# Side-chain swaps in a nanobody against a Streptomyces acyl carrier protein

The surface this nanobody covers is mostly helical, with small aliphatic side chains lying among charged ones. It belongs to an acyl carrier protein from an unclassified Streptomyces, and the sequence shown may be a single domain of that protein.

Target: MDSMRIDTDRATRRALIRDVAVAIFSAEPAAVEAATDFEKDLDVDSLLAVEFVVELESVLGVPLHVDQIPALMAGLDGAYDTVAETAGW

Starting nanobody: QVQLQESGGGLVQAGGSLRLSCAASGIIISDNIMAWYRQTPGKQRERIAIISASRAALYVDSVKGRFTISRDDAKNTMYLQMNSLIPEDTAVYYCNLQPLRSGHQIKFWGRGTQVTVSS

Modelled complex:
């Protein structure tokens, strides 16, 4: 089983999503890690949410859509899961 | 004013190695995502590696295992170590900085450095 290699890929991709969230939302890394609702916990408005989706698509190379915003705002693990499902990771 | 300066390109035989550098001025790279792109004549510019502020890195399949992106934030410089080069790696290589906090759609580019891999 390649669990160590699979965990490394997930950790790398998750770290990229976190770094985008930190920068776009002007939030501390720990706050991004702790949030379960980016809009509520980090005061993310609709403009920032769209900016996050656009930038995330650019950084990860995965075609994302604005109708995925509610799922992408459900904390870092929710965002990861949404991107992973879209990308087929 | 932001400037990105690539160096380290040149002519190398297949199987050889090169290390590219991208020195930034007018902006501090430590908070920013950086990437290497390459372009061959007649094709669109392709992103081949990306590195986050926390040094998480992703690669396209064609270079994975052969190329390594890195950054030295103290020197304000990003690198690309290219090993096991093949003629298909021949391209102009561009440094890219995407400032995530500077506003929408601003990306900075270097002027490129030629890498030529002879068979």
């Amino acid at each position: 089983m390649d669990s160590m290699r699979i965990d490394t890929d997930r950790a790398t991709r998750r770290a990229l999503i976190r770094d985008v969230a930190v920068a776009i939302f002007s939030a501390e890394p720990a706050a991004v890690e702790a949030a379960t609702d980016f809009e509520k916990d980090l005061d993310v408005d609709s403009l920032l949410a769209v900016e996050f989706v656009v930038e995330l698509e650019s950084v990860l190379g995965v075609p994302l859509h604005v109708d995925q915003i509610p799922a992408l705002m459900a904390g870092l693990d929710g965002a990861y899961d949404t991107v992973a499902e879209t990308a087929g990771w | 004013q932001v400037q990105l300066q690539e160096s380290g390109g040149g002519l190398v035989q297949a199987g050889g190695s090169l290390r590219l550098s991208c020195a930034a001025s007018g902006i501090i790279i430590s908070d920013n995502i950086m990437a290497w792109y390459r372009q061959t004549p007649g094709k669109q510019r392709e992103r081949i590696a990306i590195i986050s502020a926390s040094r998480a890195a992703l690669y396209v399949d064609s270079v994975k295992g052969r190329f390594t992106i890195s950054r030295d934030d103290a020197k304000n410089t990003m690198y690309l170590q290219m090993n096991s080069l093949i003629p298909e790696d021949t391209a102009v290589y561009y440094c890219n900085l995407q400032p995530l906090r500077s506003g929408h759609q601003i990306k900075f580019w270097g002027r490129g450095t030629q890498v030529t891999v002879s068979s």

All structures and outcomes here come from a structural model, so they are plausible predictions that no measurement has checked. Numbering runs sequentially along each chain and follows no antibody convention.

At the start, the nanobody's CDR2 lies along the target's helix from Thr12 to Asp19. Binder Ile33 and Ile50 rest on target Val59, while CDR3 reaches target Ala23, Ser26 and Glu55. Each step swaps binder residues in the best design so far, called the reference, and is compared with it.

## Step 1: Asn52 and Leu98

Asparagine in place of Ser52, with leucine in place of Gln98, leaves predicted binding about the same. Asn52 keeps the hydrogen bond to target Asp19, but binder Ser54 loses its bonds to target Arg18 and Asp19. Leu98 trades a hydrogen bond to target Glu55 for packing on Val59, and binder Arg47 gains contact with target Leu60. Gains and losses may cancel, and the starting design remains the reference.

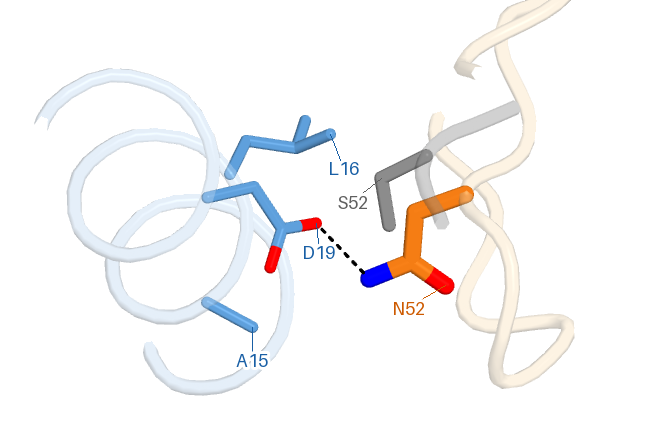
Asparagine in place of Ser52, with the old side chain gray, the new one orange, and target Ala15, Leu16 and Asp19 blue. These views use one predicted model apiece and draw its polar contacts as dashes; the description keeps to bonds found in a majority of the models.

## Step 2: Tyr100

Tyrosine in place of Leu100 in CDR3 is predicted to be harmless. The ring keeps leucine's contacts with target Ala23 and Glu55 and also reaches Val20. There seems to be room for it but no reward, so leucine stays.

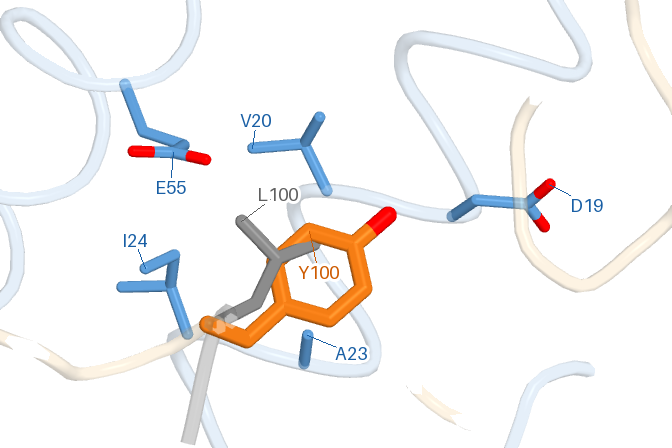
Tyrosine in place of Leu100, with target Val20, Ala23 and Glu55.

## Step 3: Lys58

Lysine in place of Leu58 in CDR2 is predicted to weaken binding and is dropped. Leucine packs against target Thr12, Arg13 and Leu16, whereas the variant has no reliable placement. A positive charge probably fits poorly beside an arginine and a nonpolar patch.

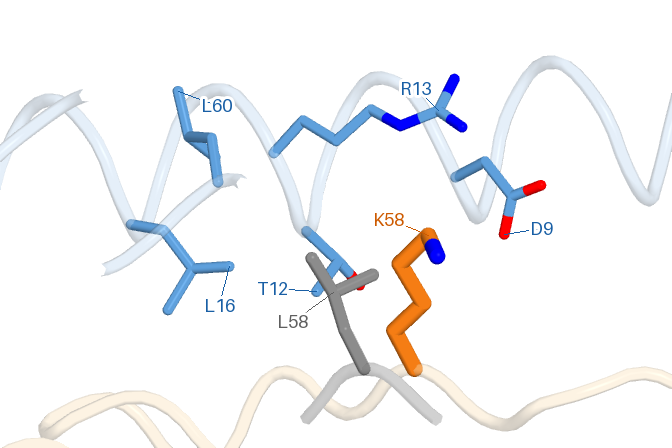
Lysine in place of Leu58, with target Thr12, Arg13 and Leu16.

## Step 4: Asp52, Asn101 and Arg107

Aspartate in place of Ser52, asparagine in place of Arg101 and arginine in place of Lys107 together give a predicted loss. The model cannot place this variant confidently. In the reference, which stands, Ser52 hydrogen-bonds to target Asp19, Arg101 bonds to target Ser26, and Lys107 only grazes target Ser58. Repulsion between the two aspartates is plausible but is not tested separately.

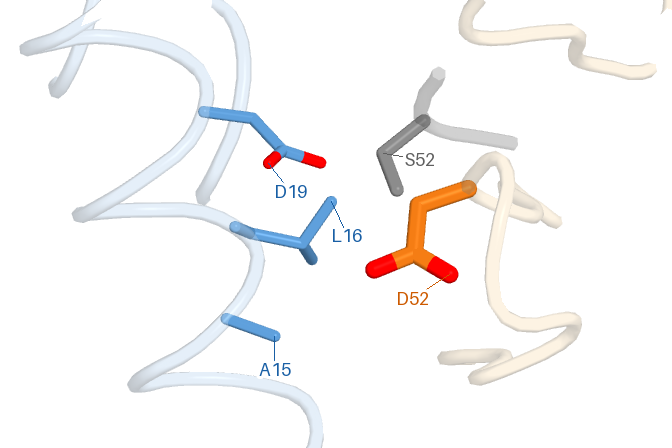
Aspartate in place of Ser52, with target Ala15, Leu16 and Asp19.

## Step 5: Asp101

Aspartate in place of Arg101 is neutral in the calculation. The hydrogen bond to target Ser26 disappears and nothing steady replaces it. Since even a charge reversal is tolerated, that bond appears to contribute little. Arginine is retained.

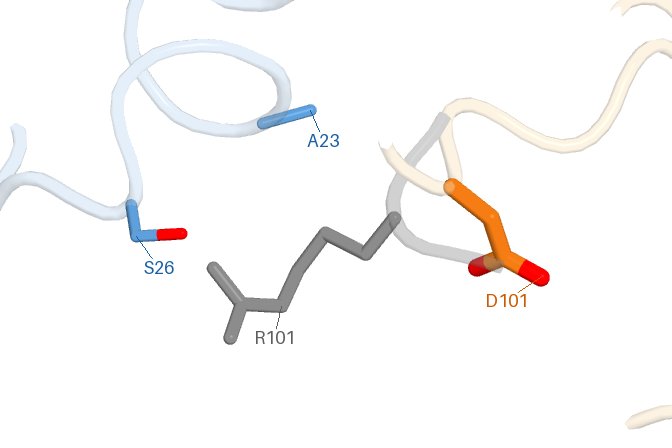
Aspartate in place of Arg101, with target Ala23 and Ser26.

## Step 6: Ala52, Tyr58 and Phe104

Alanine in place of Ser52, tyrosine in place of Leu58 and phenylalanine in place of His104 are jointly disfavored by the calculation. Alanine lacks the hydroxyl that bonds to target Asp19, tyrosine adds bulk by target Leu16, and His104 has no steady contact to lose. The pose is too uncertain to separate these effects, and none of the swaps is kept.

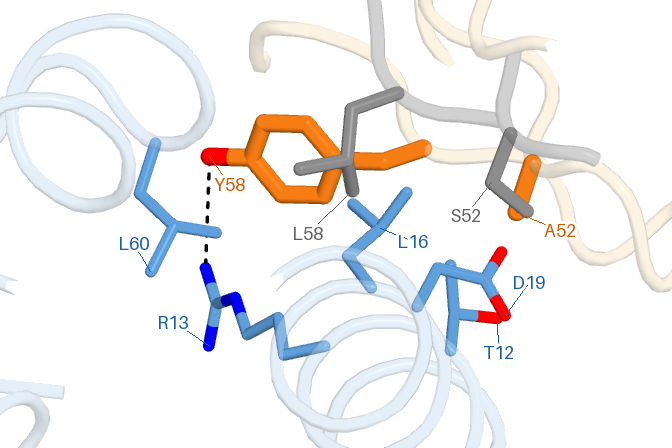
Tyrosine in place of Leu58 and alanine in place of Ser52, with target Arg13, Leu16 and Asp19.

## Step 7: Arg104

Arginine in place of His104 makes no appreciable difference to predicted binding. Neither side chain holds a contact with the target, which may explain why the added charge goes unnoticed. The reference is unchanged.

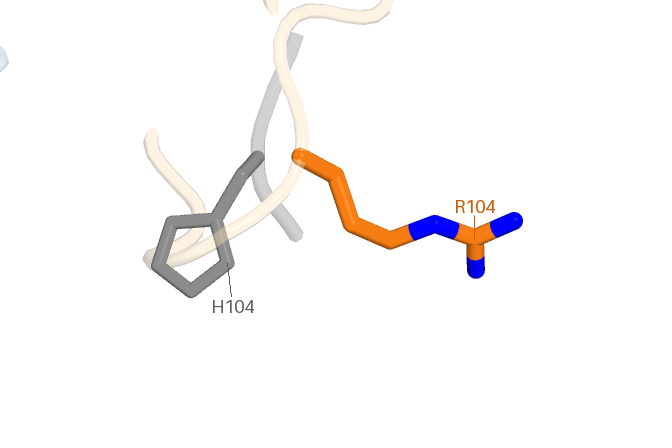
Arginine in place of His104, with the old binder laid onto the new pose and no target residue near enough to draw.

## Step 8: Ser28, Pro53 and Pro102

Serine in place of Ile28, proline in place of Ala53 and proline in place of Ser102 bring a large predicted gain, and this design becomes the reference. Pro53 packs against target Asp19, which alanine only brushes. Pro102 meets target Ile24 and Leu48, where serine has no steady contact, and the backbone of binder Gly103 gains a hydrogen bond to target Glu51. Position 28 in CDR1 makes no stable contact either way.

Proline offers a nonpolar ring and restricts the backbone, so it may hold CDR2 and CDR3 in shapes that fit. The share of each swap is unknown.

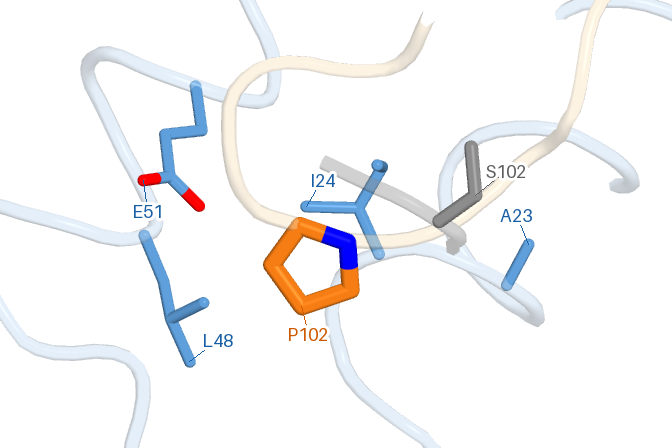
Proline in place of Ser102, with the old binder laid onto the new pose, beside target Ile24, Leu48 and Glu51.

## Step 9: Phe33

Phenylalanine in place of Ile33 in CDR1 is predicted to strengthen binding and is carried forward. Isoleucine reaches only target Val59, while the ring also covers Asp19 and Val20. It thus bridges two helical stretches, probably burying more nonpolar surface. Nearby, binder Leu58 leaves target Thr12 and Arg13 for Leu60, and binder Ser52 loses its packing on target Leu16.

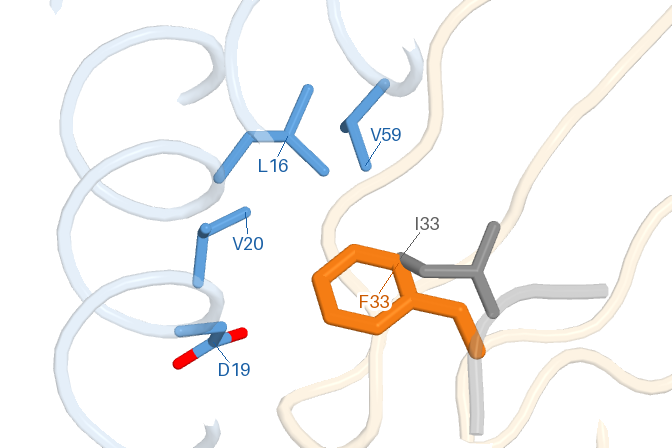
Phenylalanine in place of Ile33, with target Asp19, Val20 and Val59.

## Step 10: Thr28 and Ile99

Threonine in place of Ser28, with isoleucine in place of Pro99, is predicted to be harmless. Neither position touches the target steadily before or after, consistent with the lack of effect. The reference stays as it is.

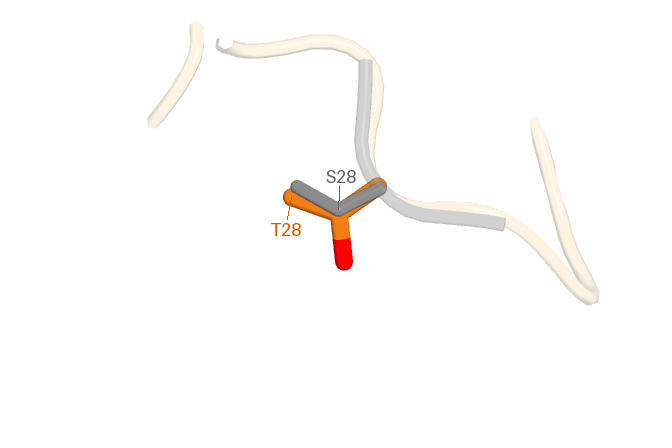
Threonine in place of Ser28, with no target residue close enough to draw.

## Step 11: Glu50

Glutamate in place of Ile50 in CDR2 is predicted to be very harmful. It still packs on target Val59, while binder Leu58 slips from target Leu60 back to Thr12 and Arg13. The likely cost is stripping water from a carboxylate to set it against a valine, which cannot pair with the charge. Isoleucine stays.

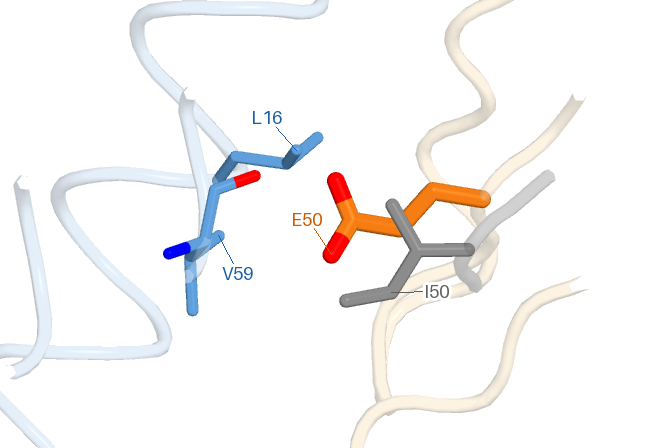
Glutamate in place of Ile50, with target Leu16 and Val59.

## Step 12: Leu33, Leu54 and Ala102

With leucine in place of Phe33, leucine in place of Ser54 and alanine in place of Pro102, the nanobody is predicted to bind far more weakly. Leu33 reaches only target Val59. Leu54 packs on target Asp19 and Pro29 but gives up serine's hydrogen bonds to Arg18 and Asp19, and Ala102 loses proline's contact with target Leu48. A new salt bridge from binder Lys64 to target Asp9 does not compensate. Any of the swaps could contribute, and all are discarded.

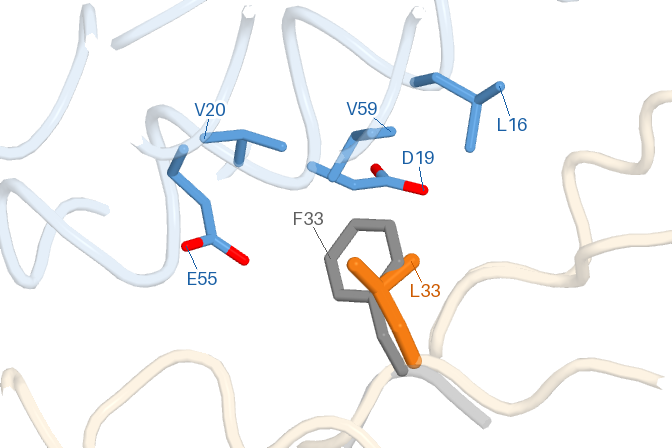
Leucine in place of Phe33, with target Asp19, Val20 and Val59.

## Step 13: Ala103

Alanine in place of Gly103 leaves the predicted binding level with the reference. The methyl group packs on target Glu51 and binder Arg101 gains contacts with target Ala23 and Ile24, but binder Pro102 leaves target Leu48. CDR3 seems to exchange one set of contacts for another, and glycine remains.

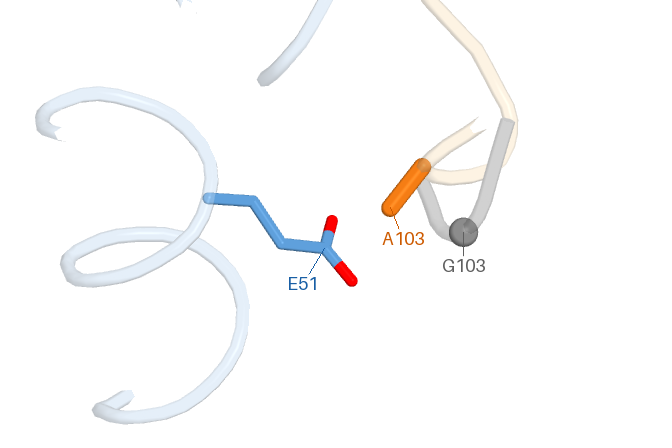
Alanine in place of Gly103, with target Glu51.

## Step 14: His52, Ile100 and Lys104

Histidine in place of Ser52, isoleucine in place of Leu100 and lysine in place of His104 produce a large predicted loss and are not adopted. No trustworthy pose emerges. Histidine may crowd target Asp19, and isoleucine's branching may disturb the fit against target Val20, Ala23 and Glu55. Position 104, which tolerates arginine, is a less likely cause.

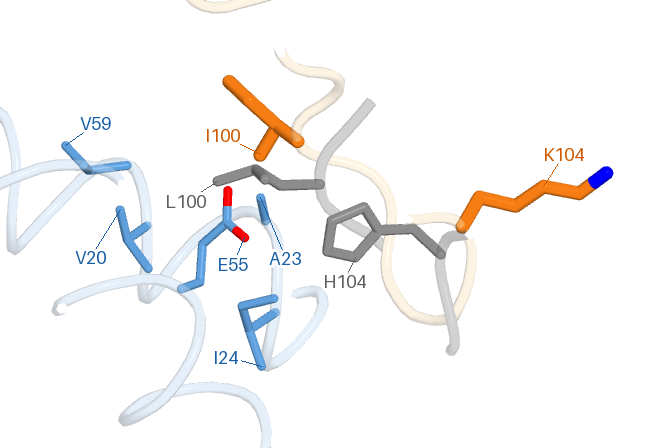
Isoleucine in place of Leu100 and lysine in place of His104, with target Val20, Ala23 and Glu55.

## Step 15: Tyr58

Tyrosine in place of Leu58, now on its own, is strongly disfavored by the calculation. Leucine touches both target Leu16 and Leu60, and tyrosine keeps only Leu16. Together with the lysine result, this suggests a site suited to a compact, nonpolar side chain. Leucine is kept.

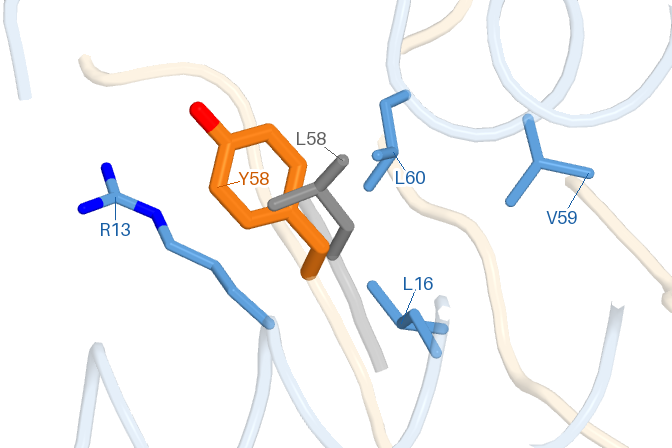
Tyrosine in place of Leu58, with target Leu16 and Leu60.

## Step 16: Ile99 and Glu106

Isoleucine in place of Pro99, with glutamate in place of Ile106, is predicted to be helpful and sets a new reference. Neither position contacts the target steadily, so the contacts offer no direct explanation. Elsewhere in CDR3, Pro102 gains packing on target Ile24 and Ser26 and Gln105 on target Ile24, while Leu100 leaves target Val20. The loop may be settling differently. The neutral pairing with Ile99 in step 10 hints that Glu106 matters, but it is never tried alone.

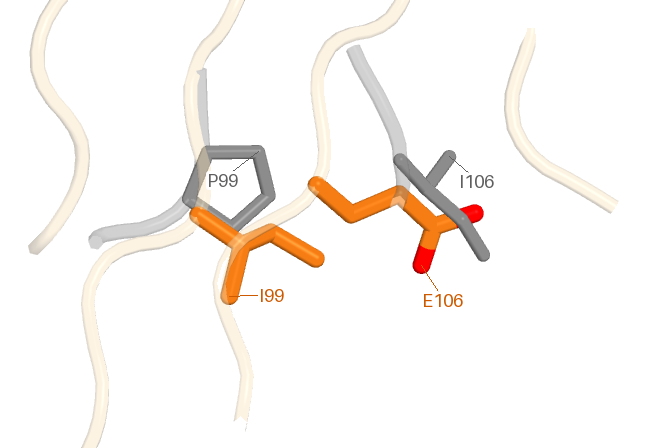
Isoleucine in place of Pro99 and glutamate in place of Ile106, with no target residue within drawing range.

## Step 17: Ile33 and Val54

Isoleucine in place of Phe33, with valine in place of Ser54, is predicted to weaken binding greatly. The variant's placement is uncertain, but it removes both the ring over target Asp19, Val20 and Val59 and the hydroxyl beside target Arg18 and Asp19. Step 9 suggests that losing the ring accounts for at least part of the drop. The reference holds.

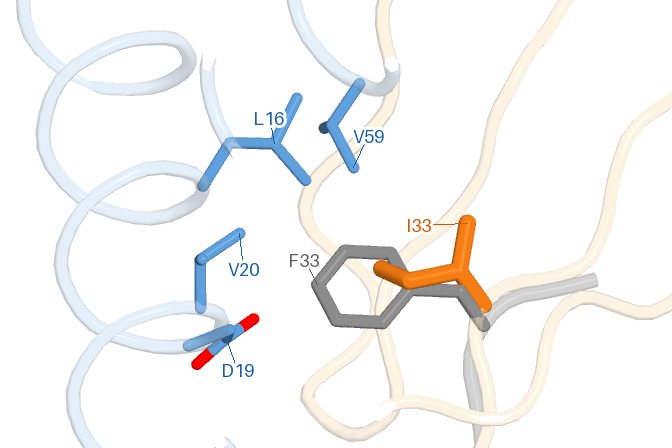
Isoleucine in place of Phe33, with target Asp19, Val20 and Val59.

## Step 18: Asn33, Val58 and Thr107

Asparagine in place of Phe33, valine in place of Leu58 and threonine in place of Lys107 are together predicted to be very harmful. The model settles on no dependable pose. Small, polar asparagine would cover target Val20 and Val59 poorly, and valine may be too short to span target Leu16 and Leu60. Lys107 has only a glancing contact with target Ser58 to lose. The set is dropped, with no single cause established.

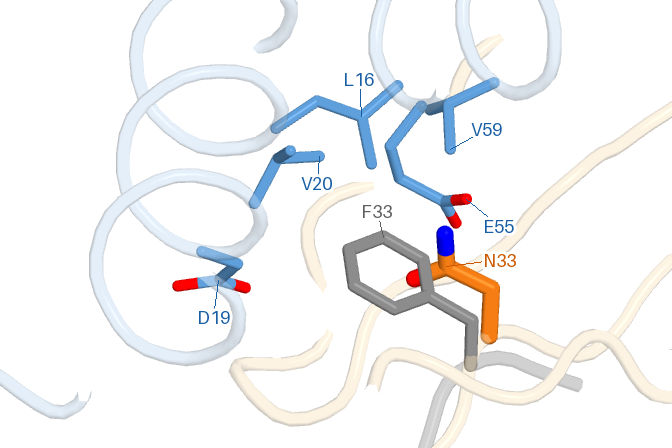
Asparagine in place of Phe33, with target Asp19, Val20 and Val59.

## Step 19: Trp33, Ala50 and Arg54

Tryptophan in place of Phe33, alanine in place of Ile50 and arginine in place of Ser54 give a large predicted loss, leaving the reference in place. The complex cannot be modelled with confidence. Tryptophan may be too large, alanine offers less cover for target Val59, and arginine brings a like charge near target Arg18. None of these explanations is isolated.

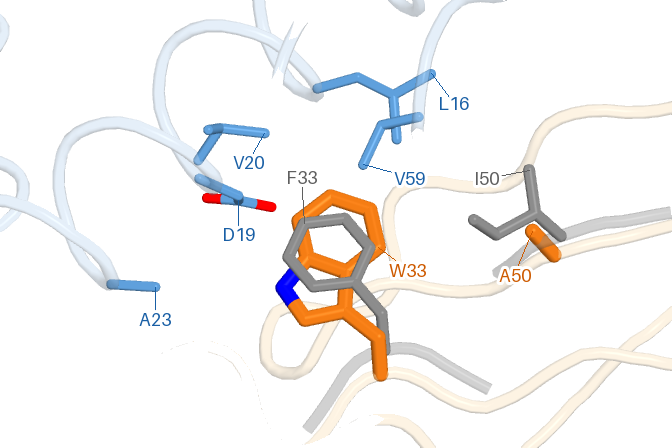
Tryptophan in place of Phe33 and alanine in place of Ile50, with target Leu16, Val20 and Val59.

## The resulting design

The best design is the reference from step 16. It carries Ser28, Phe33, Pro53, Ile99, Pro102 and Glu106, has a confidently modelled interface, and is predicted to bind far more tightly than the start.

Final nanobody: QVQLQESGGGLVQAGGSLRLSCAASGISISDNFMAWYRQTPGKQRERIAIISPSRAALYVDSVKGRFTISRDDAKNTMYLQMNSLIPEDTAVYYCNLQILRPGHQEKFWGRGTQVTVSS

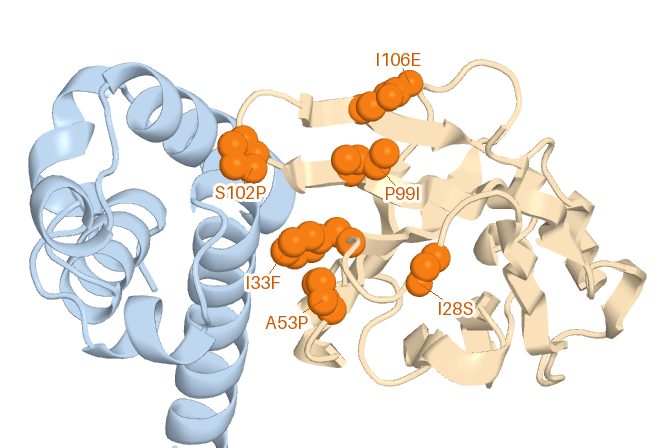
The whole final complex, with the target pale blue, the binder pale orange and side chains that differ from the start as orange spheres.

## What the predictions favor on this target

The predictions favor nonpolar cover over target Leu16, Val20, Val59 and Leu60. On the binder, this means phenylalanine at 33, isoleucine at 50 and leucine at 58, each supported by a single-swap comparison. Framework Arg47, never varied, bonds to the backbone of target Ser58 and Val59.

Around target Arg18 and Asp19, the favored design uses small hydrogen-bonding side chains, binder Ser52 and Ser54, with Pro53 between them. These positions change only alongside others, so the evidence is weaker, and asparagine at 52 is tolerated in one pairing.

In CDR3, Leu100 packs on target Glu55, Pro102 on target Ile24 and Ser26, and Gly103 and Gln105 hydrogen-bond to target Glu51. Positions 100, 101, 103 and 104 each accept a substitution with little predicted effect.

The calculations argue against a buried acid at 50, lysine or tyrosine at 58, and giving up phenylalanine at 33. More tentatively, they disfavor acidic or bulky residues at 52 and replacing the serine at 54.